# Changing a minibinder against a cupin type-2 domain-containing protein

The target was a cupin type-2 domain-containing protein from Myxococcota.

Target sequence: MVAPMRRIALTAFPLLALACGGAAPAGWTTPRSVELVGESDRPLAARTIVDEPGVRVLSIRIAPGGRLPEHVIPHPVCITAVAGEGTVLVDGEPHRLDGEHVVLVPTGQPHVVEPAPDQALLLVVHQLRGARGPDAP

Starting minibinder: GDFDFEDYEYYSFEHDGEKYFIFQNDDNEVALAFTSDESATPDDINGDDLIFVIGKTDDFEEVVAKLIYLLEKDYSDDKLVEALRKFLQ

Here is the predicted structure of the unmutated complex.
Amino acid sequence: MVAPMRRIALTAFPLLALACGGAAPAGWTTPRSVELVGESDRPLAARTIVDEPGVRVLSIRIAPGGRLPEHVIPHPVCITAVAGEGTVLVDGEPHRLDGEHVVLVPTGQPHVVEPAPDQALLLVVHQLRGARGPDAP
Amino acid sequence: GDFDFEDYEYYSFEHDGEKYFIFQNDDNEVALAFTSDESATPDDINGDDLIFVIGKTDDFEEVVAKLIYLLEKDYSDDKLVEALRKFLQ
């Protein structure tokens, strides 16, 4: 006895043309490894590795003697050192950043990131854009 | 210009006696401002006369890194604006 075949009808949907610029990249709903910023001759190298409604994640390399200059983000941020160590100055107050310390910067507080002397500093920064409700806007 | 300052993030730094601000708003638009007042804050800058719209990007910190590189190459203010606009094309 032959098992019945399932048939799936293919329906052609007309595509609606979108007039906007480049499409947003696929979200982080698929497991993957993401390469961080590598070595660079520049004082600062940076790349966005995740950009989702609830979180933006940056990979940043600060060369020895460089700095991530003063900046303000309208969200809380978590700054993690992947390699090297240094200091986050939050409103001028030093906070340790190394393999055993992350730095949490509250929304809207100006901050600077500096490597320890003669070291590069490789960062991953999470910008936290608020909680997402289950499937709600 | 027409830059919307309602919700934005920014970087600021000094180079050769000038202070630079680079902004990105919720529409991913990027704007550059510069002043000789090293004590300036963003509130001092967000007047129409001092702001140059650069373009849009999903990778703001890459633009910040480019600006720092161009400053290390001693680009003049006019050349900075043009180079950043080209970078985002």

All structures and binding outcomes here were predicted by computer, not measured.

## Trial 1: Y8N/E61R

Binder Y8, on the first strand, grazed target P74, while E61, on the first helix, formed a salt bridge with target R56 and rested against L58. Y8N/E61R was predicted to bind far more loosely than the starting design, which stayed the current lead.

The variant could not be placed reliably on the target. Facing R56 with another positive charge plausibly turned attraction into repulsion, though Y8N may have contributed.

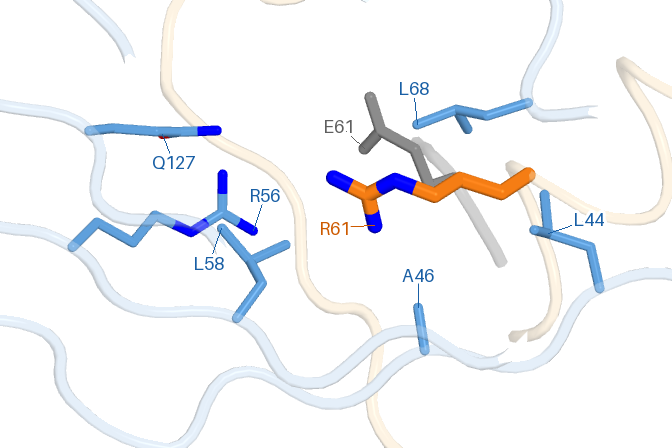
E61R, with the old side chain in gray, the new one in orange and target residues, including R56 and L58, in blue. Each close-up shows one of several predicted models, with close polar atoms joined by dashes; the text goes by what most predictions agree on, which may be fewer bonds.

## Trial 2: E9T/A65Y

Binder E9 paired with target R56 and lay against I73, and binder A65 sat on target L44. The predicted affinity of E9T/A65Y trailed far behind that of the current lead, and both changes were dropped.

No dependable complex emerged. Threonine may have been too short to cover I73, or tyrosine's hydroxyl may have been awkward to bury near L44.

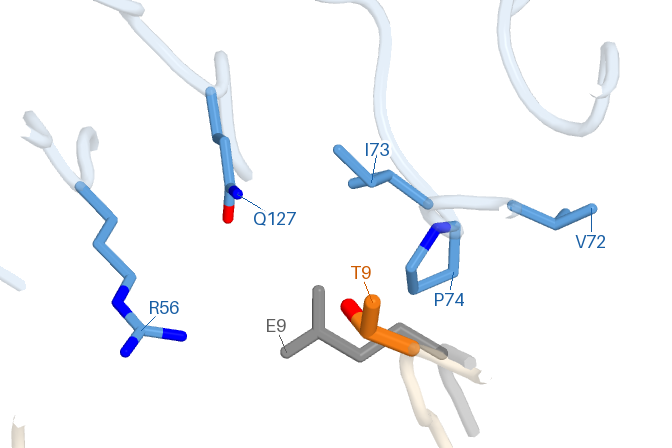
E9T beside target R56, V72 and I73.

## Trial 3: E61G/I68L

Both changes fell on the binder's first helix, where E61 met target R56 and L58, and I68 leaned on target P43 and P69. Built into the current lead, E61G/I68L greatly loosened modelled binding and was discarded.

The binder's position became uncertain. Glycine can supply neither glutamate's charge nor its packing, and it tends to destabilize helices. Leucine's different branching could also have fitted the prolines poorly.

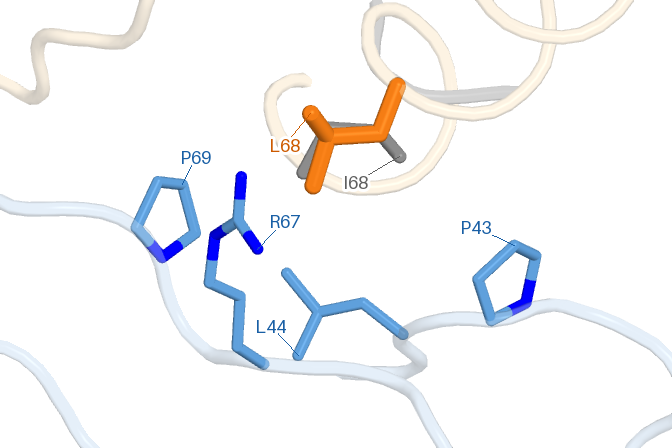
I68L near target P43, L44 and P69.

## Trial 4: K66E/D74G

Neither binder K66, on the helix, nor D74, in a loop, kept steady contact with the target. By the predictions, K66E/D74G bound more tightly, and it became the current lead.

The new E66 formed a salt bridge with target R42, while G74 made no lasting contact. Replacing a positive charge near an arginine offered a likely explanation, although the loop change was never tested separately.

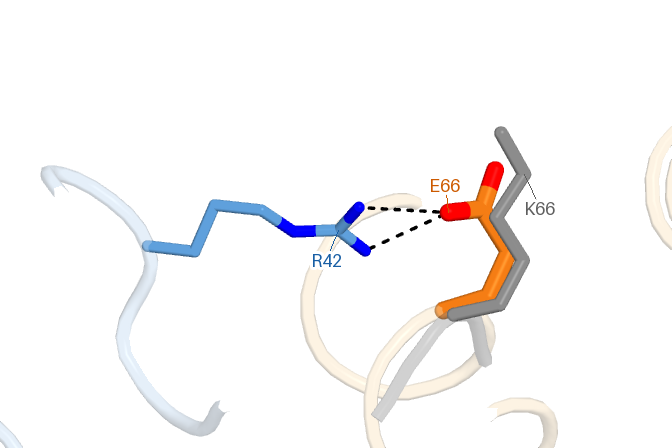
K66E next to target R42.

## Trial 5: Y11H/V64I

Binder Y11 nestled against target L68, P69 and H71, while binder V64 only brushed target L44. The modelled interaction suffered badly with Y11H/V64I, so the current lead stood.

There was no trustworthy arrangement to inspect. Histidine is smaller and more polar than tyrosine and may have covered that target loop less well, but crowding from the larger isoleucine could not be excluded.

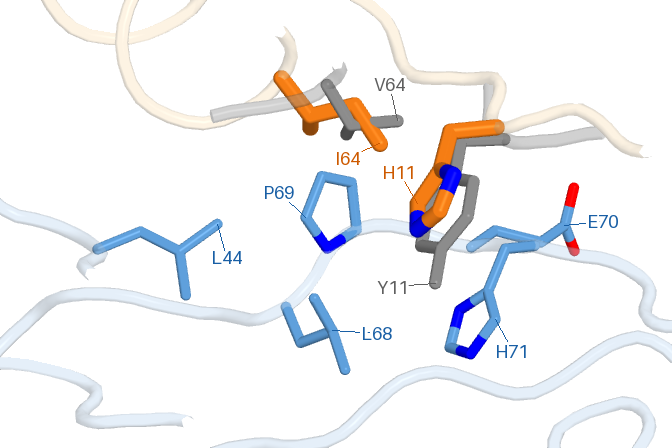
Y11H/V64I with target L44, L68, P69 and H71.

## Trial 6: Y8K/E62D

Binder Y8 and E62 made only glancing contact, with target P74 and A46 respectively. In predicted binding, Y8K/E62D was about level with the current lead and was not kept.

K8 skimmed target V72 and P74, and D62 formed a salt bridge with target R42. Elsewhere, binder D58 gained a backbone hydrogen bond to target T48, and binder Y69 reached target P43. Perhaps R42, already paired with binder E66, had little to gain from another acid.

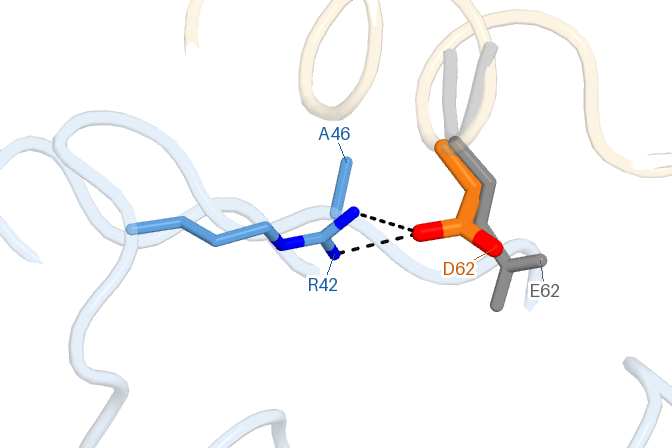
E62D with target R42 and A46.

## Trial 7: Y11R/E62H

This pair replaced binder Y11, lying against target L68, P69 and H71, and binder E62, at the fringe of target A46. The computed affinity of Y11R/E62H fell far short of the current lead's, and the pair was set aside.

No reliable binding geometry was found. Arginine probably made a poor substitute for an aromatic ring against leucine and proline, though the share due to E62H was unknown.

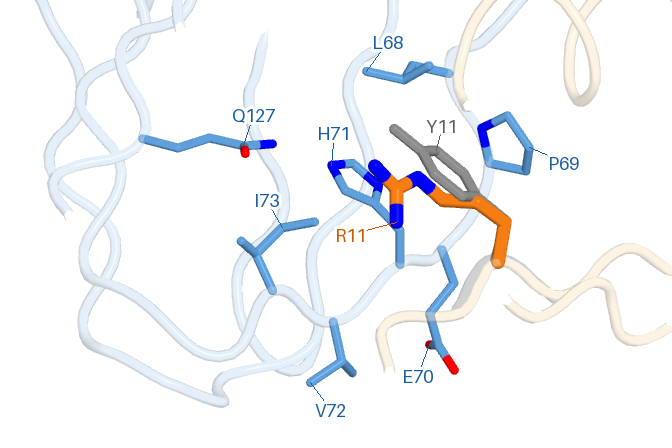
Y11R, with the variant laid onto the earlier design's pose, near target L68, P69 and H71.

## Trial 8: D59E/E66L

Binder D59, in a loop, touched target R47 and T48 and hydrogen-bonded to the threonine's side chain and backbone. Binder E66 paired with target R42. Introducing D59E/E66L left predicted binding about the same, and the current lead was retained.

E59 kept the hydrogen bonds but lost R47, and L66 scarcely reached R42. The salt bridge thus looked dispensable, suggesting that trial 4 may have owed more to removing lysine than to adding glutamate.

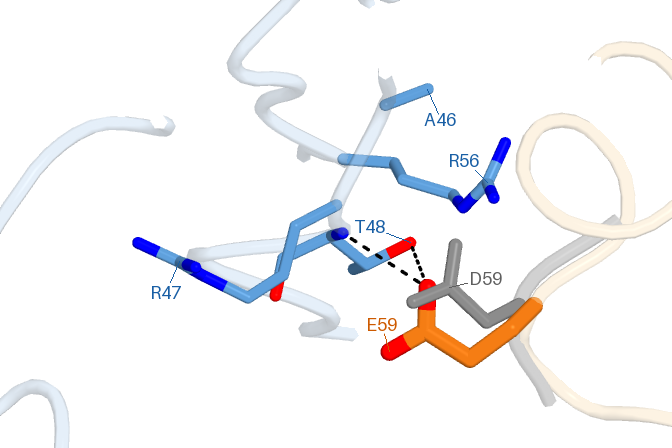
D59E beside target R47 and T48.

## Trial 9: D59N/E66D

The same binder positions changed again: D59, the partner of target R47 and T48, and E66, the partner of target R42. D59N/E66D was expected to bind about as tightly as the current lead and did not replace it.

N59 kept only the hydrogen bond to the T48 side chain, D66 still paired with R42, and binder D58 gained a backbone hydrogen bond to target R56. Position 59 apparently did not require a charge.

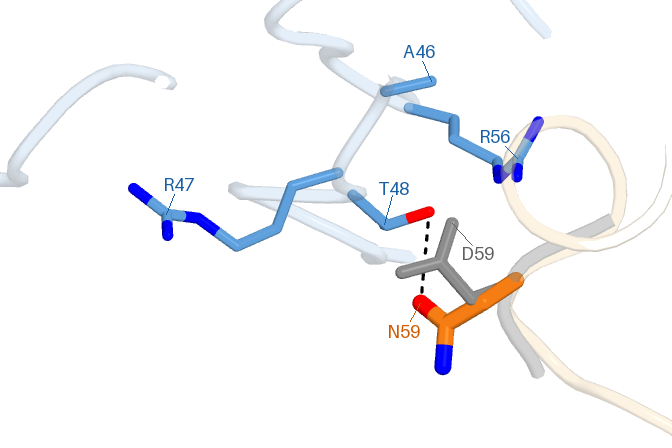
D59N near target R47, T48 and R56.

## Trial 10: D58L/E61F

Binder D58 lightly touched target T48, D51 and R56, while binder E61 bridged to R56 and contacted target L58. The predicted interaction suffered heavily under D58L/E61F, which was rejected.

F61 settled against target A46, L58 and I60, and the binder's new leucine made a backbone hydrogen bond to T48. Binder Q24 bonded to R56, and binder E62 met target A46 and R47. However, the salt bridge vanished, binder Y11 lost target P69, and binder D59 lost its hydrogen bonds to T48. The new hydrophobic contacts seemingly could not repay those losses.

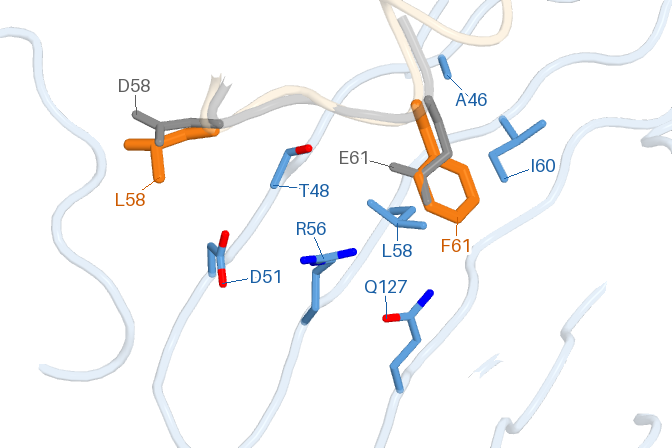
D58L/E61F among target A46, T48, R56, L58 and I60.

## Trial 11: D7N/E9M

Binder D7, in a loop, had no steady target partner. In the current lead, binder E9 lay against target I73 without its original salt bridge. D7N/E9M was predicted to bind more tightly and became the current lead, carrying K66E/D74G with it.

M9 also rested on I73, N7 found no partner, and binder D58 came near the like charge of target D51. These contacts did not clearly explain the gain. Methionine may have suited the nonpolar isoleucine better, or shedding negative charge may have helped this acidic binder.

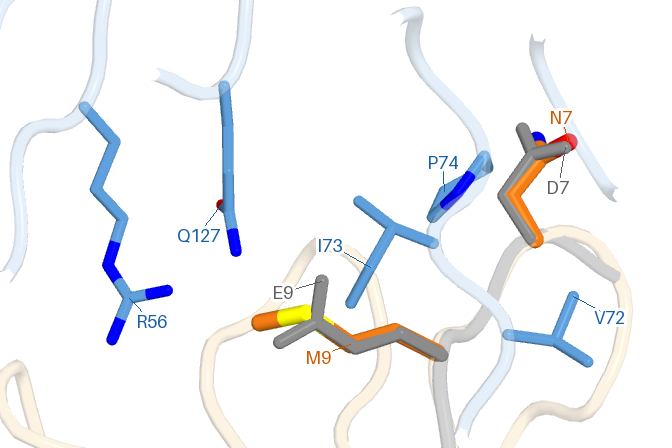
D7N/E9M, with the old binder laid onto the new pose, near target R56, I73 and P74.

## Trial 12: E29N/A65F

Binder E29, on the third strand, made no persistent target contact, and A65 sat on target L44. The computed affinity of E29N/A65F roughly equalled that of the current lead, which stayed.

F65 spread across target L44, A45, A46 and L68, and binder S12 gained a hydrogen bond to target E70. Possibly offsetting this, binder D59 lost its bond to the target T48 backbone, and binder I68 left target P43. Since a ring fitted here, bulk alone seemed unlikely to explain trial 2.

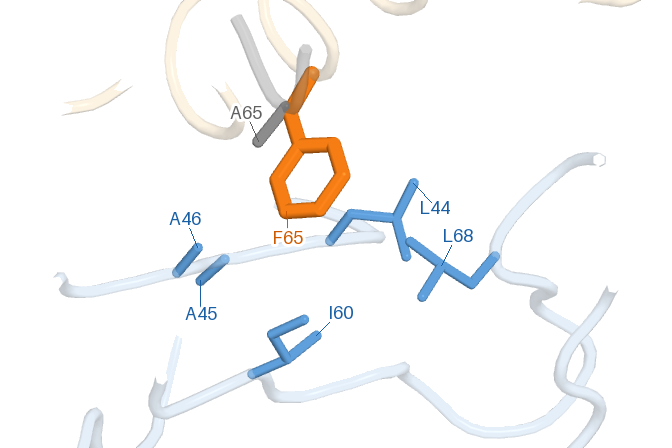
A65F with target L44, A45, A46 and L68.

## Trial 13: Y69W/E72F

Further along the helix, binder Y69 leaned on target R42, and binder E72 on target P43. Added to the current lead, Y69W/E72F preserved modelled binding but was not carried forward.

W69 covered both R42 and P43, and F72 stayed on P43. This target loop may have been too exposed to reward larger hydrophobic side chains.

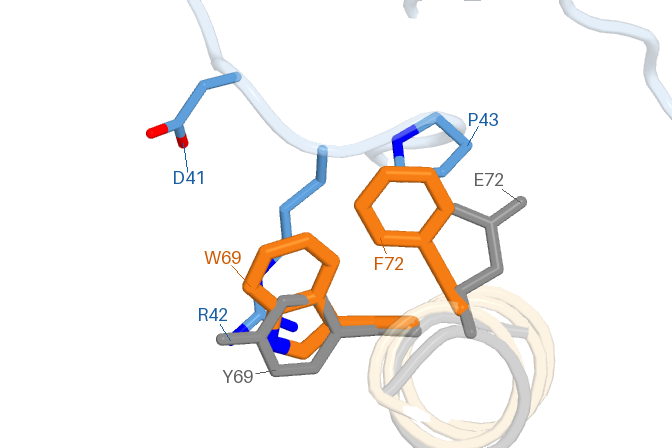
Y69W/E72F beside target D41, R42 and P43.

## Trial 14: E62D/A65G

Binder E62 just reached target A46, and the methyl group of binder A65 met target L44. The predictions had E62D/A65G binding about as tightly as the current lead, which held its place.

D62 made a salt bridge and a backbone hydrogen bond with target R42, and lay against A46 while bonding to its backbone. G65 only grazed target R42, P43 and L44. Binder D58, V64 and Y69 gained contacts with target R56, L44 and P43, respectively. These additions may have balanced the missing methyl group.

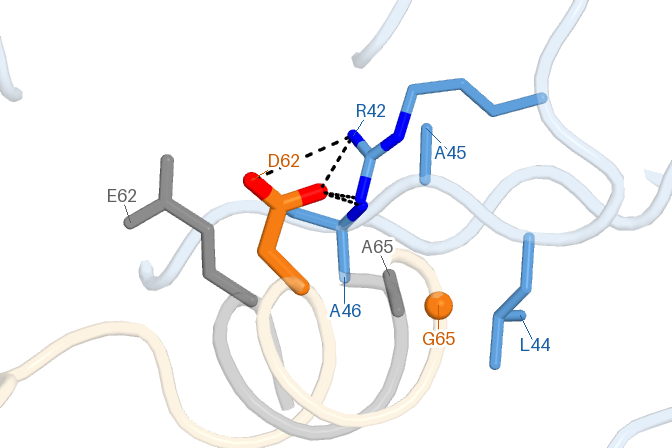
E62D/A65G near target R42, L44 and A46.

## Trial 15: Y11I/A65H

Binder Y11 covered target L68, P69 and H71, and binder A65 touched target L44. With Y11I/A65H, the computed interaction deteriorated sharply, and neither change was kept.

The complex could not be modelled with confidence. Isoleucine is hydrophobic but lacks tyrosine's flat face and reach, so shape may have mattered at position 11. A polar histidine against L44 could also have been costly.

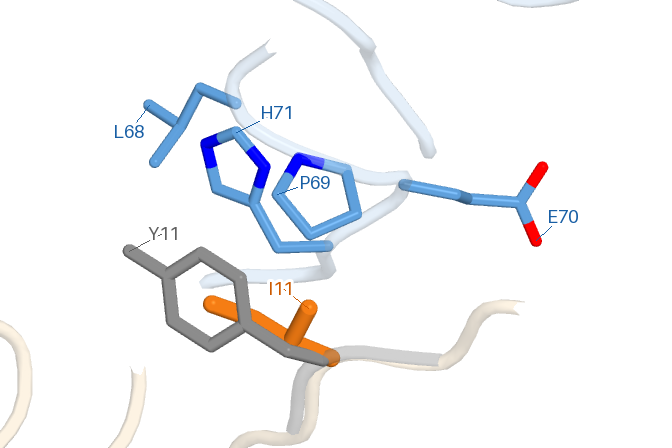
Y11I, with the variant laid onto the earlier design's pose, beside target L68, P69 and H71.

## Trial 16: D2N/F52Y

Neither binder D2, near the N terminus, nor F52, on the fourth strand, consistently touched the target. The predicted interaction was essentially unaffected by D2N/F52Y, and the current lead remained.

Neither new side chain found a steady target partner, which probably explained the result.

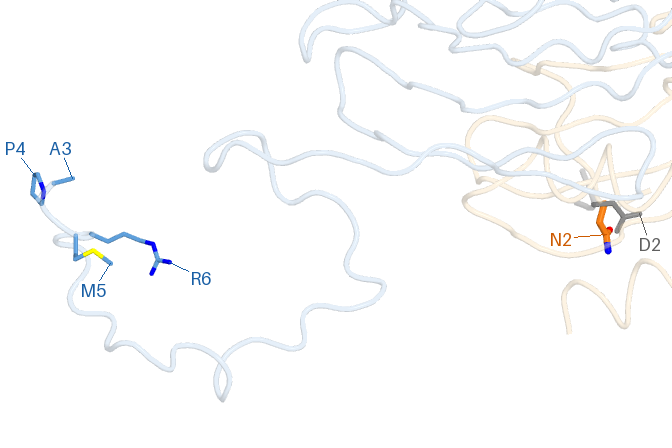
D2N with target A3, P4, M5 and R6.

## The final design: D7N/E9M/K66E/D74G

The best design overall came from trial 11. It was predicted to bind far better than the start, with a confidently modelled interface.

Final sequence: GDFDFENYMYYSFEHDGEKYFIFQNDDNEVALAFTSDESATPDDINGDDLIFVIGKTDDFEEVVAELIYLLEKGYSDDKLVEALRKFLQ

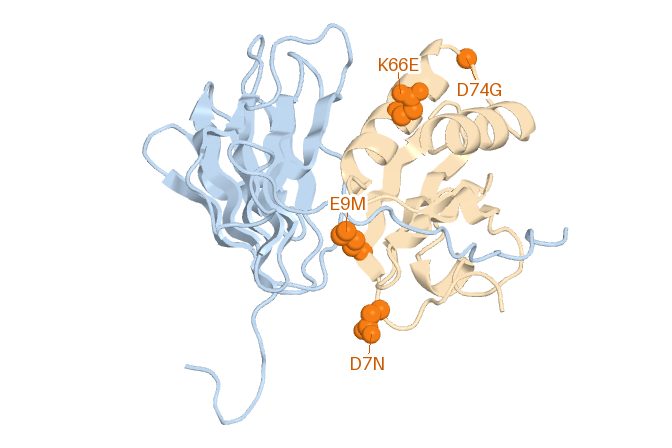
The final complex, with the target in pale blue, the binder in pale orange and the side chains changed by D7N/E9M/K66E/D74G as orange spheres.

## What this target wants from a binder

The predictions favored a strand and a helix working together. On the strand, binder Y10 and S12 paired backbone to backbone with target V72 and E70, while binder Y11 and F13 covered the loop around target P69. On the helix, binder E61 engaged target R56 and L58, and binder A65, I68, Y69 and E72 lined the target stretch from R42 to L44.

Because changes always came in pairs, preferences at single positions remained inferences. The clearest were tyrosine at binder position 11 and glutamate at 61: every variant replacing either was predicted to be far worse. The predictions also favored methionine at 9, against target I73, and an acidic or neutral residue at 66, near target R42. At 59, aspartate, glutamate and asparagine all served as hydrogen-bond partners for target T48. Position 65 accepted glycine, alanine or phenylalanine, while tyrosine and histidine appeared only in much poorer variants.

The things to avoid, by these predictions, were disturbing binder Y11 or E61 and placing positive charges opposite target R42 or R56. Larger rings at binder positions 69 and 72, or an extra salt bridge from 62, added contacts without improving predicted binding.